The target was thiol-disulfide isomerase and thioredoxin, from Gammaproteobacteria.

Target sequence: MSDLTLYSTWGCHLCEQAEALVQRAGLADKLQVRDIVDDEALFARFRVHIPVLAASDAQGQEQLLYWPFDQSALVSWLAALDLTTTD

Starting antibody Fv, numbered sequentially along each chain: VH: EVQLVQSGAEVKKPGASVKVSCKASGYDDDIYTVHWVRQAPGQGLEWIGGISVFRGEAIYRRKFQGRVTMTADTSTSTVYMELSSLRSEDTAVYYCARHEQLHHFYWGQGTLVTVSS VL: DVQVTQSPSSLSASVGDRVTITCRSSQSLSKYRIGFRFSWYLHKPGKAPQLLIYEASIRESGVPDRFSGSGSGTDFTLTISSLQPEDFATYYCMQKFKKSITFGQGTKVEIK

The predicted pose of the binder on its target:
């Protein structure tokens, strides 16, 4: 099962809004929050883009969802990746 | 409009700890940070650290790492800062400052902590 | 480990004077989007600090237009175009870089 990753940093209010949307979608326990400041490659890649959600699609390819997004956009993105709530 | 009310002045001996509270009134949102800033007599403003209330995660300036703990209780809209192993140079007015999205900063009234033998 | 150097440390001025205060950062701030990057505060004894300018140049609501901020990258300036009696205070720049907040050393503006 592919994991869902949120690229973020401490004190990023938009990142916390994105995390709250993921919680509302029922995927809190599948979410890994990564602080980009702790990794030089991630910082260079995402420092002007956070929050960014990442997941692997069915073919193992990384797919990104860039801010802004709302609940509807998130749910559609998850459905397109065949990611759904599991209990 | 958010108002922040801090706990009252404290007098402590060297080696003791102090815990200062910062309570928000009339507000329910948990997506904000609270920073703690102090001013010693005759000195400028000094940032101590901050806590993300949503995540319950704190960061501390290196100078204070190991002596400071910040916590949040969202059920009472209160954030705490505890500073241990107090020294005379920790005598200062301690401010909490709540930072919300869109640059809004709300400051508490300050808490005087005096450390003397 | 960002350093901020504020100058002057103090100045004496009269009502009506134009006052300029500068801060210099050891790191360029123009490449980052998250949170505040550069702000100016006013502080009077016994009062909480008051935000004047955020994002280097934008006045906070209720702040008189005699206060202006400018600068980018590493060099930032607060200008008071015509000093008023209530403007005698200590002024601080504040910088956020990544996770850390740093204040300048402060500039005390005193009546001449």
């Amino acid at each position: 099962m592919s994991d869902l990753t949120l690229y973020s940093t401490w004190g990023c209010h938009l990142c916390e809004q994105a995390e709250a949307l993921v919680q509302r979608a029922g995927l809190a326990d599948k979410l890994q929050v990564r602080d980009i400041v702790d990794d030089e490659a991630l910082f260079a890649r995402f420092r002007v883009h956070i929050p960014v959600l990442a997941a692997s699609d069915a073919q193992g390819q990384e797919q990104l969802l860039y801010w802004p997004f709302d609940q509807s956009a998130l749910v559609s993105w998850l459905a397109a990746l065949d990611l759904t709530t599991t209990d | 409009e958010v108002q922040l009310v801090q706990s009252g002045a404290e007098v402590k001996k060297p080696g003791a700890s102090v815990k200062v509270s910062c309570k928000a009134s009339g507000y329910d949102d948990d997506i904000y940070t609270v920073h703690w800033v102090r001013q010693a007599p005759g000195q400028g403003l000094e940032w101590i650290g901050g806590i993300s209330v949503f995540r319950g995660e704190a960061i501390y300036r290196r100078k204070f790492q190991g002596r400071v703990t910040m916590t949040a209780d969202t059920s009472t809209s209160t954030v705490y800062m505890e500073l241990s192993s107090l020294r005379s140079e920790d005598t200062a007015v301690y401010y909490c400052a709540r930072h919300e999205q869109l640059h809004h900063f709300y400051w508490g009234q300050g808490t005087l902590v005096t450390v003397s033998s | 480990d960002v350093q901020v150097t504020q100058s002057p440390s103090s100045l004496s001025a009269s009502v009506g004077d134009r006052v300029t205060i500068t801060c210099r950062s050891s790191q360029s701030l123009s490449k980052y989007r998250i949170g505040f990057r550069f702000s100016w505060y006013l502080h009077k004894p016994g009062k909480a600090p008051q935000l004047l300018i955020y994002e280097a140049s934008i006045r906070e609501s209720g702040v008189p237009d005699r206060f202006s901020g400018s600068g980018s990258g590493t060099d930032f300036t607060l200008t008071i175009s015509s000093l008023q009696p209530e403007d005698f205070a200590t002024y601080y720049c504040m910088q956020k870089f990544k996770k850390s907040i740093t204040f300048g050393q402060g500039t005390k503006v005193e009546i001449k």

All structures and outcomes described here were computed, and none was tested by experiment.

## Mutant 1: heavy I31N

Heavy I31, in CDR-H1, lay against the target's helical residues H13, E16 and Q17. With I31N present, the binder's hold was predicted to loosen greatly relative to the starting design, which remained the template. No reliable pose emerged. Asparagine is close to isoleucine in size but polar, so the loss of nonpolar packing was a plausible cause.

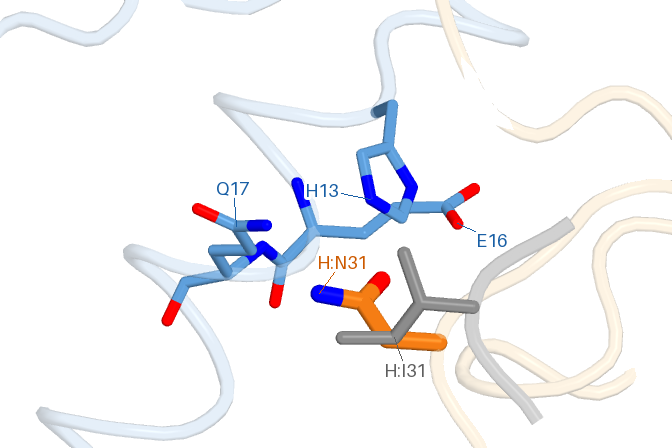
Heavy I31N beside target H13, E16 and Q17, with the old side chain gray, the new one orange and target residues blue. Only one of the repeated predictions is pictured each time, with dashes for its possible hydrogen bonds; the text goes by what most predictions agree on, which may be fewer bonds.

## Mutant 2: heavy I31S

Heavy I31S put a small hydroxyl side chain in place of the same isoleucine, next to target H13, E16 and Q17. For this variant, modelled binding was far worse than the template's. Its placement on the target was uncertain, but serine probably offered too little surface to cover the helix.

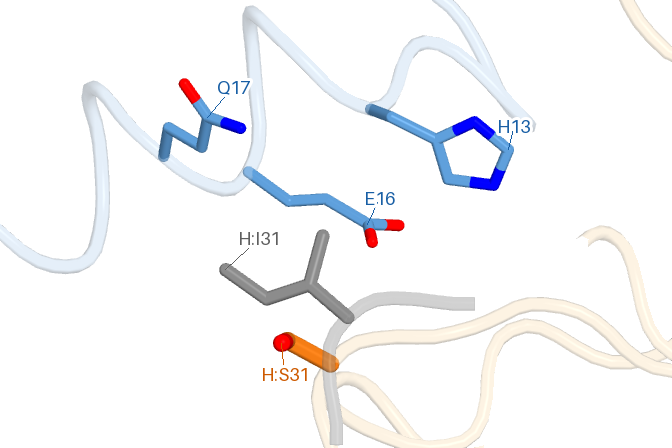
Heavy I31S, overlaid on the template's pose, with target H13, E16 and Q17.

## Mutant 3: heavy F54Y

The ring of heavy F54, in CDR-H2, rested on target E16, E19 and A20. Taken on its own, F54Y appeared to disfavor predicted binding strongly. The complex could not be modelled with confidence. Tyrosine adds only a hydroxyl, which may have lacked room or a hydrogen-bond partner against the helix.

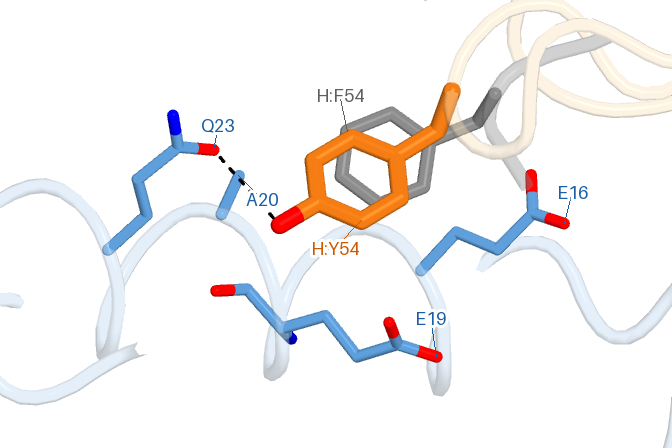
Heavy F54Y with target E16, E19, A20 and Q23.

## Mutant 4: light K99M

Light K99, in CDR-L3, formed salt bridges with target D35 and D38 and touched W10 and V37. The computed effect of K99M on binding was negative. The binder adopted a different pose, in which methionine met target G11, H13 and E16 and made a backbone hydrogen bond with W10. Methionine is long but uncharged, suggesting that the salt bridges had helped to fix the original orientation.

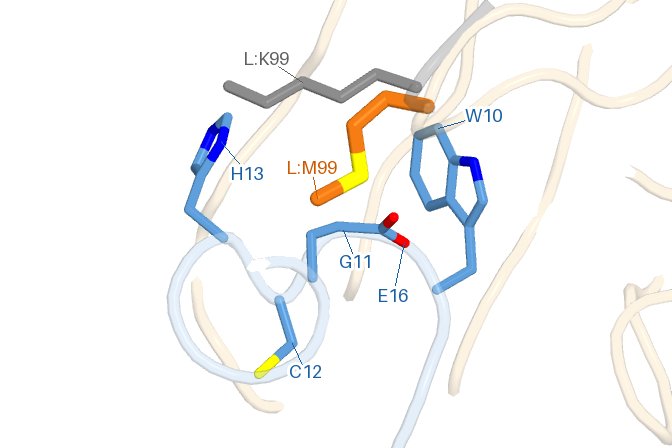
Light K99M, with the template overlaid on the mutant's pose, near target W10, G11, H13 and E16.

## Mutant 5: heavy I51F

Heavy I51F enlarged a CDR-H2 residue that only grazed target W10. Relative to the template, predicted binding deteriorated sharply. No dependable pose was found, and so marginal a contact did not explain the loss. The ring may have disturbed the binder's own loop.

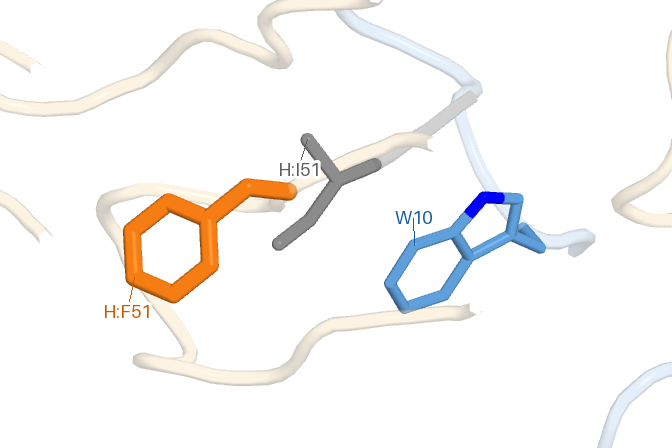
Heavy I51F with target W10.

## Mutant 6: heavy Q101Y

Heavy Q101, in CDR-H3, leaned on target H13 and hydrogen-bonded to Q17. With Q101Y in place, the binder's grip was expected to tighten, and this mutant became the template. Tyrosine gave up both contacts and settled against target L14. Covering that leucine with an aromatic ring was probably worth more than a hydrogen bond for which water could compete.

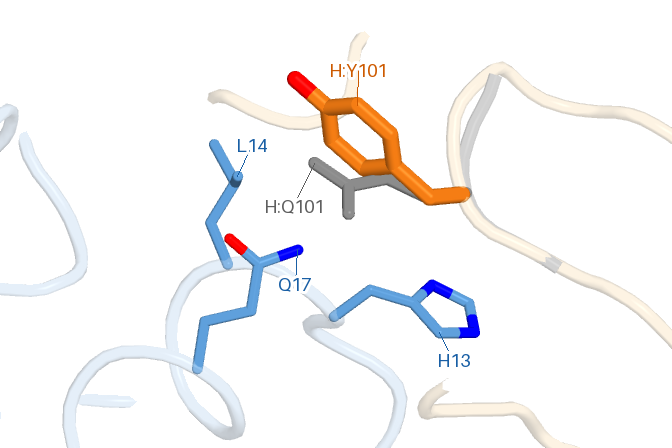
Heavy Q101Y with target H13, L14 and Q17.

## Mutant 7: heavy I31D

Heavy I31D introduced a negative charge where isoleucine still touched target H13, E16 and Q17. This variant was predicted to bind far worse than the template. No trustworthy pose resulted. Repulsion from target E16 may have contributed, although the losses with neutral asparagine and serine pointed to missing nonpolar surface as the shared cause.

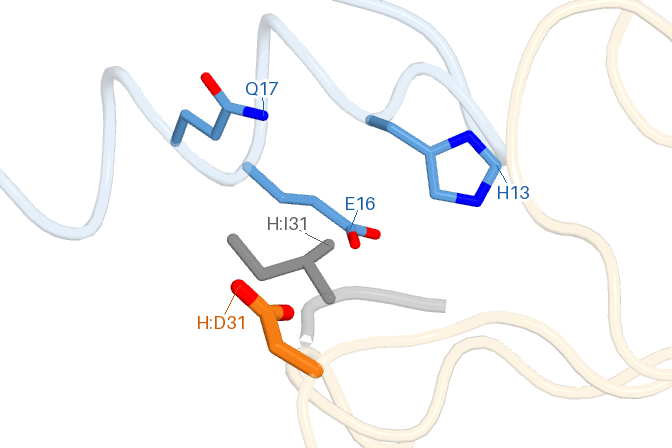
Heavy I31D, overlaid on the template's pose, with target H13, E16 and Q17.

## Mutant 8: heavy Y32F

Heavy Y32F removed the hydroxyl from a CDR-H1 residue in glancing contact with target H13 and E16. By itself, the substitution appeared highly unfavorable to computed binding. The pose was left unresolved, and the old contacts offered no clear explanation.

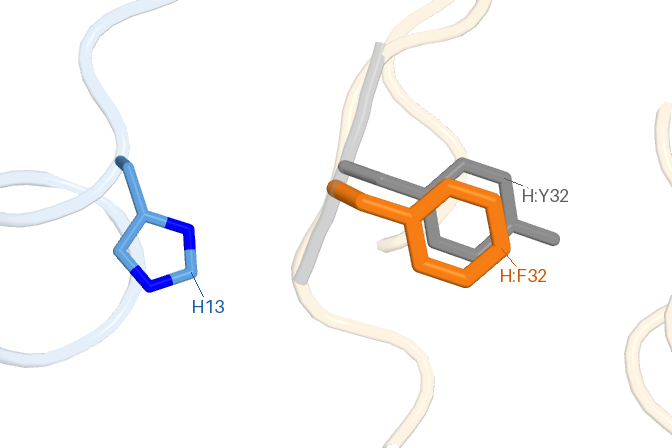
Heavy Y32F with target H13.

## Mutant 9: heavy I31Y

Heavy I31Y placed an aromatic ring where isoleucine met target H13, E16 and Q17. Its predicted effect on binding was strongly negative. The binder could not be positioned reliably. Tyrosine has ample nonpolar surface, so the site seemed to require a compact shape as well.

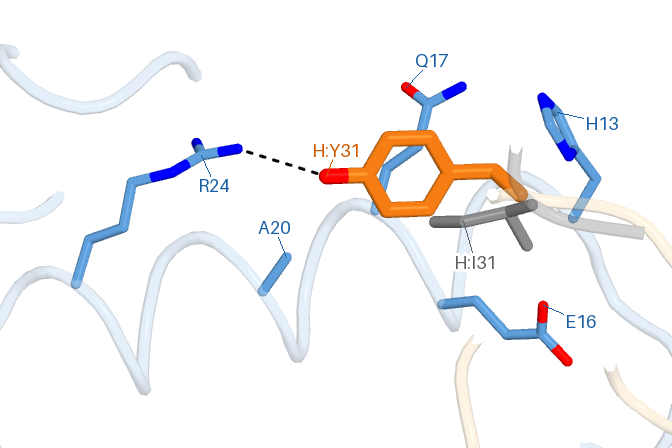
Heavy I31Y with target H13, E16, Q17, A20 and R24.

## Mutant 10: light K99R

In the current template, light K99 paired with target D35 and D38 and touched V37. With K99R, modelled binding improved, and the substitution was carried forward alongside heavy Q101Y. Arginine kept both salt bridges and the V37 contact while also reaching target W10, against which heavy E57 now packed too. Its broad, flat guanidinium group probably added packing while preserving the charge that methionine had lacked.

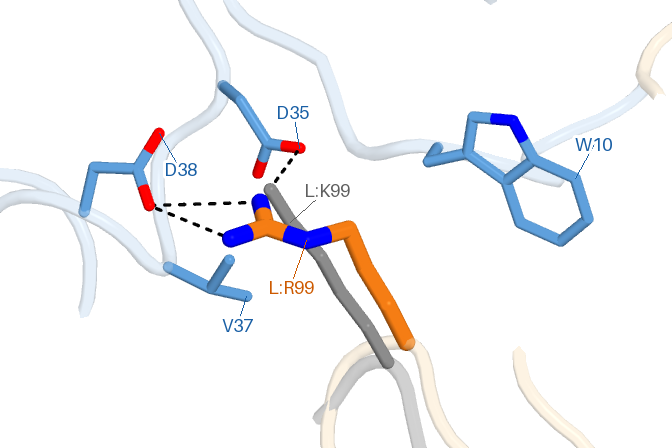
Light K99R with target W10, D35, V37 and D38.

## Mutant 11: heavy R55H

Heavy R55, in CDR-H2, made a salt bridge with target E19 and lay against V33. Once R55H was present, the hold on the target was predicted to slacken severely. No convincing pose remained. Histidine is shorter and mostly uncharged at neutral pH, so it probably could not sustain the ion pair.

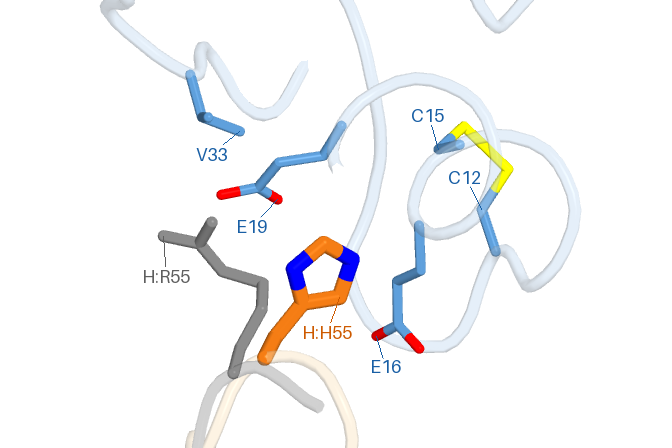
Heavy R55H, overlaid on the template's pose, with target E16, E19 and V33.

## Mutant 12: light I34E

Light I34, in CDR-L1, contacted target C12, L14 and I50 in the template. For the I34E variant, computed binding was better, and it became the template, retaining heavy Q101Y and light K99R.

Glutamate fitted against target C12, H13 and L14, hydrogen-bonding to the backbone of H13 and L14 and to the H13 side chain. Here a target loop ran into the first turn of a helix, where backbone NH groups typically lack partners within the helix. The carboxylate probably capped these groups, which isoleucine could not do.

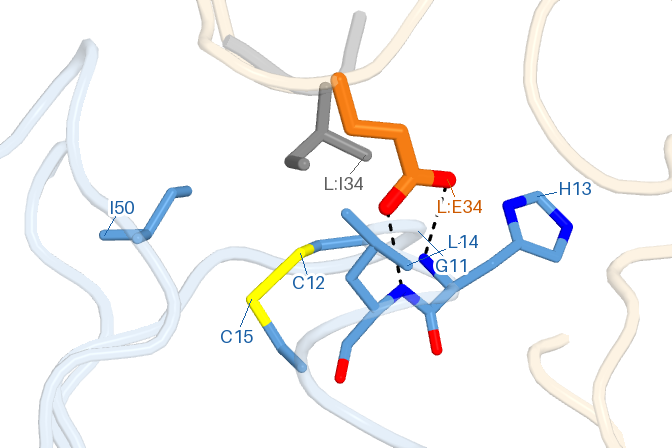
Light I34E with target C12, H13, L14 and I50.

## Mutant 13: heavy I31Y

Heavy I31Y was made again in the updated template, where isoleucine still lay on target H13, E16 and Q17. Taken alone, it appeared to disfavor predicted binding. This time a pose was obtained, with tyrosine touching target E16, Q17 and A20 but not H13, while heavy R55 lost its contact with target V33. The larger ring seemed to reach farther along the helix at the expense of the neighboring fit.

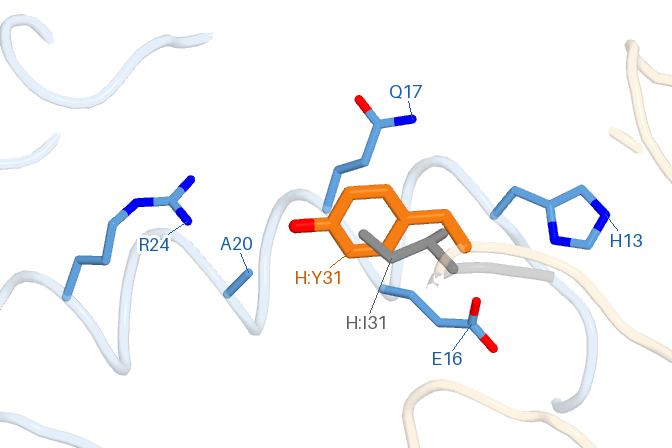
Heavy I31Y beside target H13, E16, Q17, A20 and R24.

## Mutant 14: light E34L

Light E34L replaced the glutamate that touched target C12 and hydrogen-bonded to H13 and L14. The modelled effect on binding was large and negative. Leucine made no consistent contact with the target. Its side chain cannot accept hydrogen bonds, which supported the inference that this site rewarded polar recognition over hydrophobic bulk.

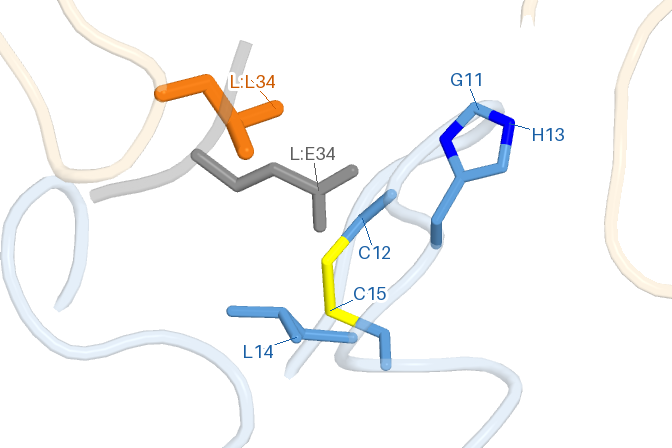
Light E34L with target C12, H13 and L14.

## Mutant 15: heavy S52F

Heavy S52, in CDR-H2, sat against target W10 and hydrogen-bonded to E16. With S52F, expected binding fell far below that of the template. No pose could be assigned with confidence. Phenylalanine lacks the bonding hydroxyl and was probably too large for the space between these target residues.

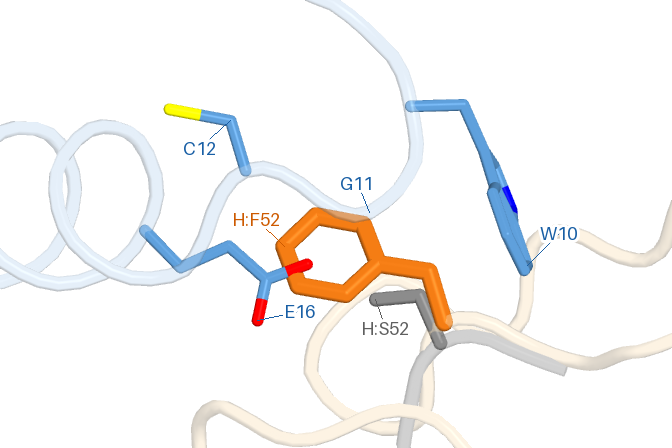
Heavy S52F, overlaid on the template's pose, with target W10, G11, C12 and E16.

## Mutant 16: heavy F54R

Heavy F54R exchanged the ring lying on target E16, E19 and A20 for a flexible cation. With this substitution, the binder's hold was predicted to loosen. Arginine still touched target E16 and gained a hydrogen bond to Q23, but it left E19 and A20 and formed no salt bridge. As with tyrosine, the result suggested that a plain phenyl ring fitted best, despite the nearby acidic residues.

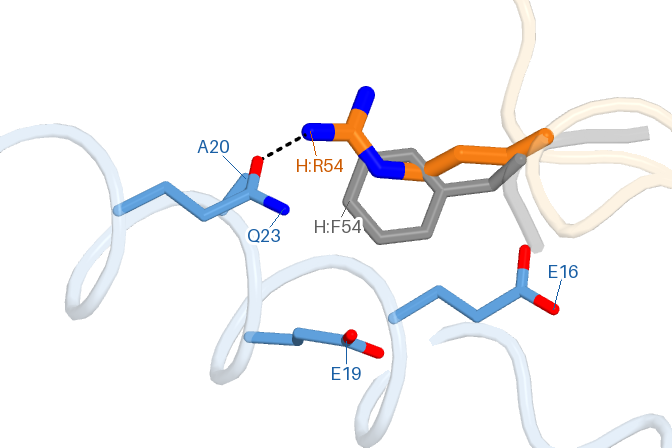
Heavy F54R with target E16, E19, A20 and Q23.

## The final design and the target's preferences

The best design of the series combined heavy Q101Y + light K99R + light I34E and was predicted to bind far better than the start.

Final sequence: VH: EVQLVQSGAEVKKPGASVKVSCKASGYDDDIYTVHWVRQAPGQGLEWIGGISVFRGEAIYRRKFQGRVTMTADTSTSTVYMELSSLRSEDTAVYYCARHEYLHHFYWGQGTLVTVSS VL: DVQVTQSPSSLSASVGDRVTITCRSSQSLSKYREGFRFSWYLHKPGKAPQLLIYEASIRESGVPDRFSGSGSGTDFTLTISSLQPEDFATYYCMQKFKRSITFGQGTKVEIK

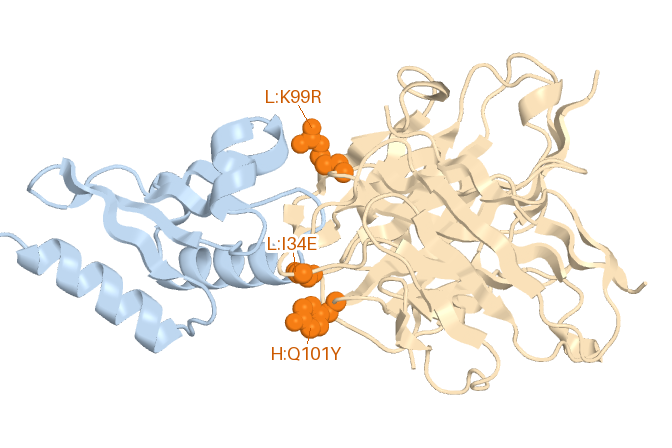
The final complex, with the target pale blue, the binder pale orange and the side chains that differ from the start as orange spheres.

The predictions favored charged side chains placed against specific partners. Glutamate at light 34 met the start of the target helix at H13 and L14, arginine at light 99 paired with target D35 and D38, and arginine at heavy 55 paired with target E19.

Along the helix, they favored closely fitted packing: a compact nonpolar isoleucine at heavy 31, an unmodified phenyl ring at heavy 54, and tyrosine at heavy 101 over target L14. Heavy 52 was best left small and able to hydrogen-bond to target E16. It also helped to surround target W10, together with heavy T33, H35, E57 and I59, which were not varied.

The changes to avoid, by these predictions, were polar or bulky residues at heavy 31, a hydroxyl or charge at heavy 54, aliphatic residues at light 34, and loss of positive charge at heavy 55 or light 99. Phenylalanine was also disfavored at heavy 52, and even at heavy 32 and 51, where the original residues scarcely met the target.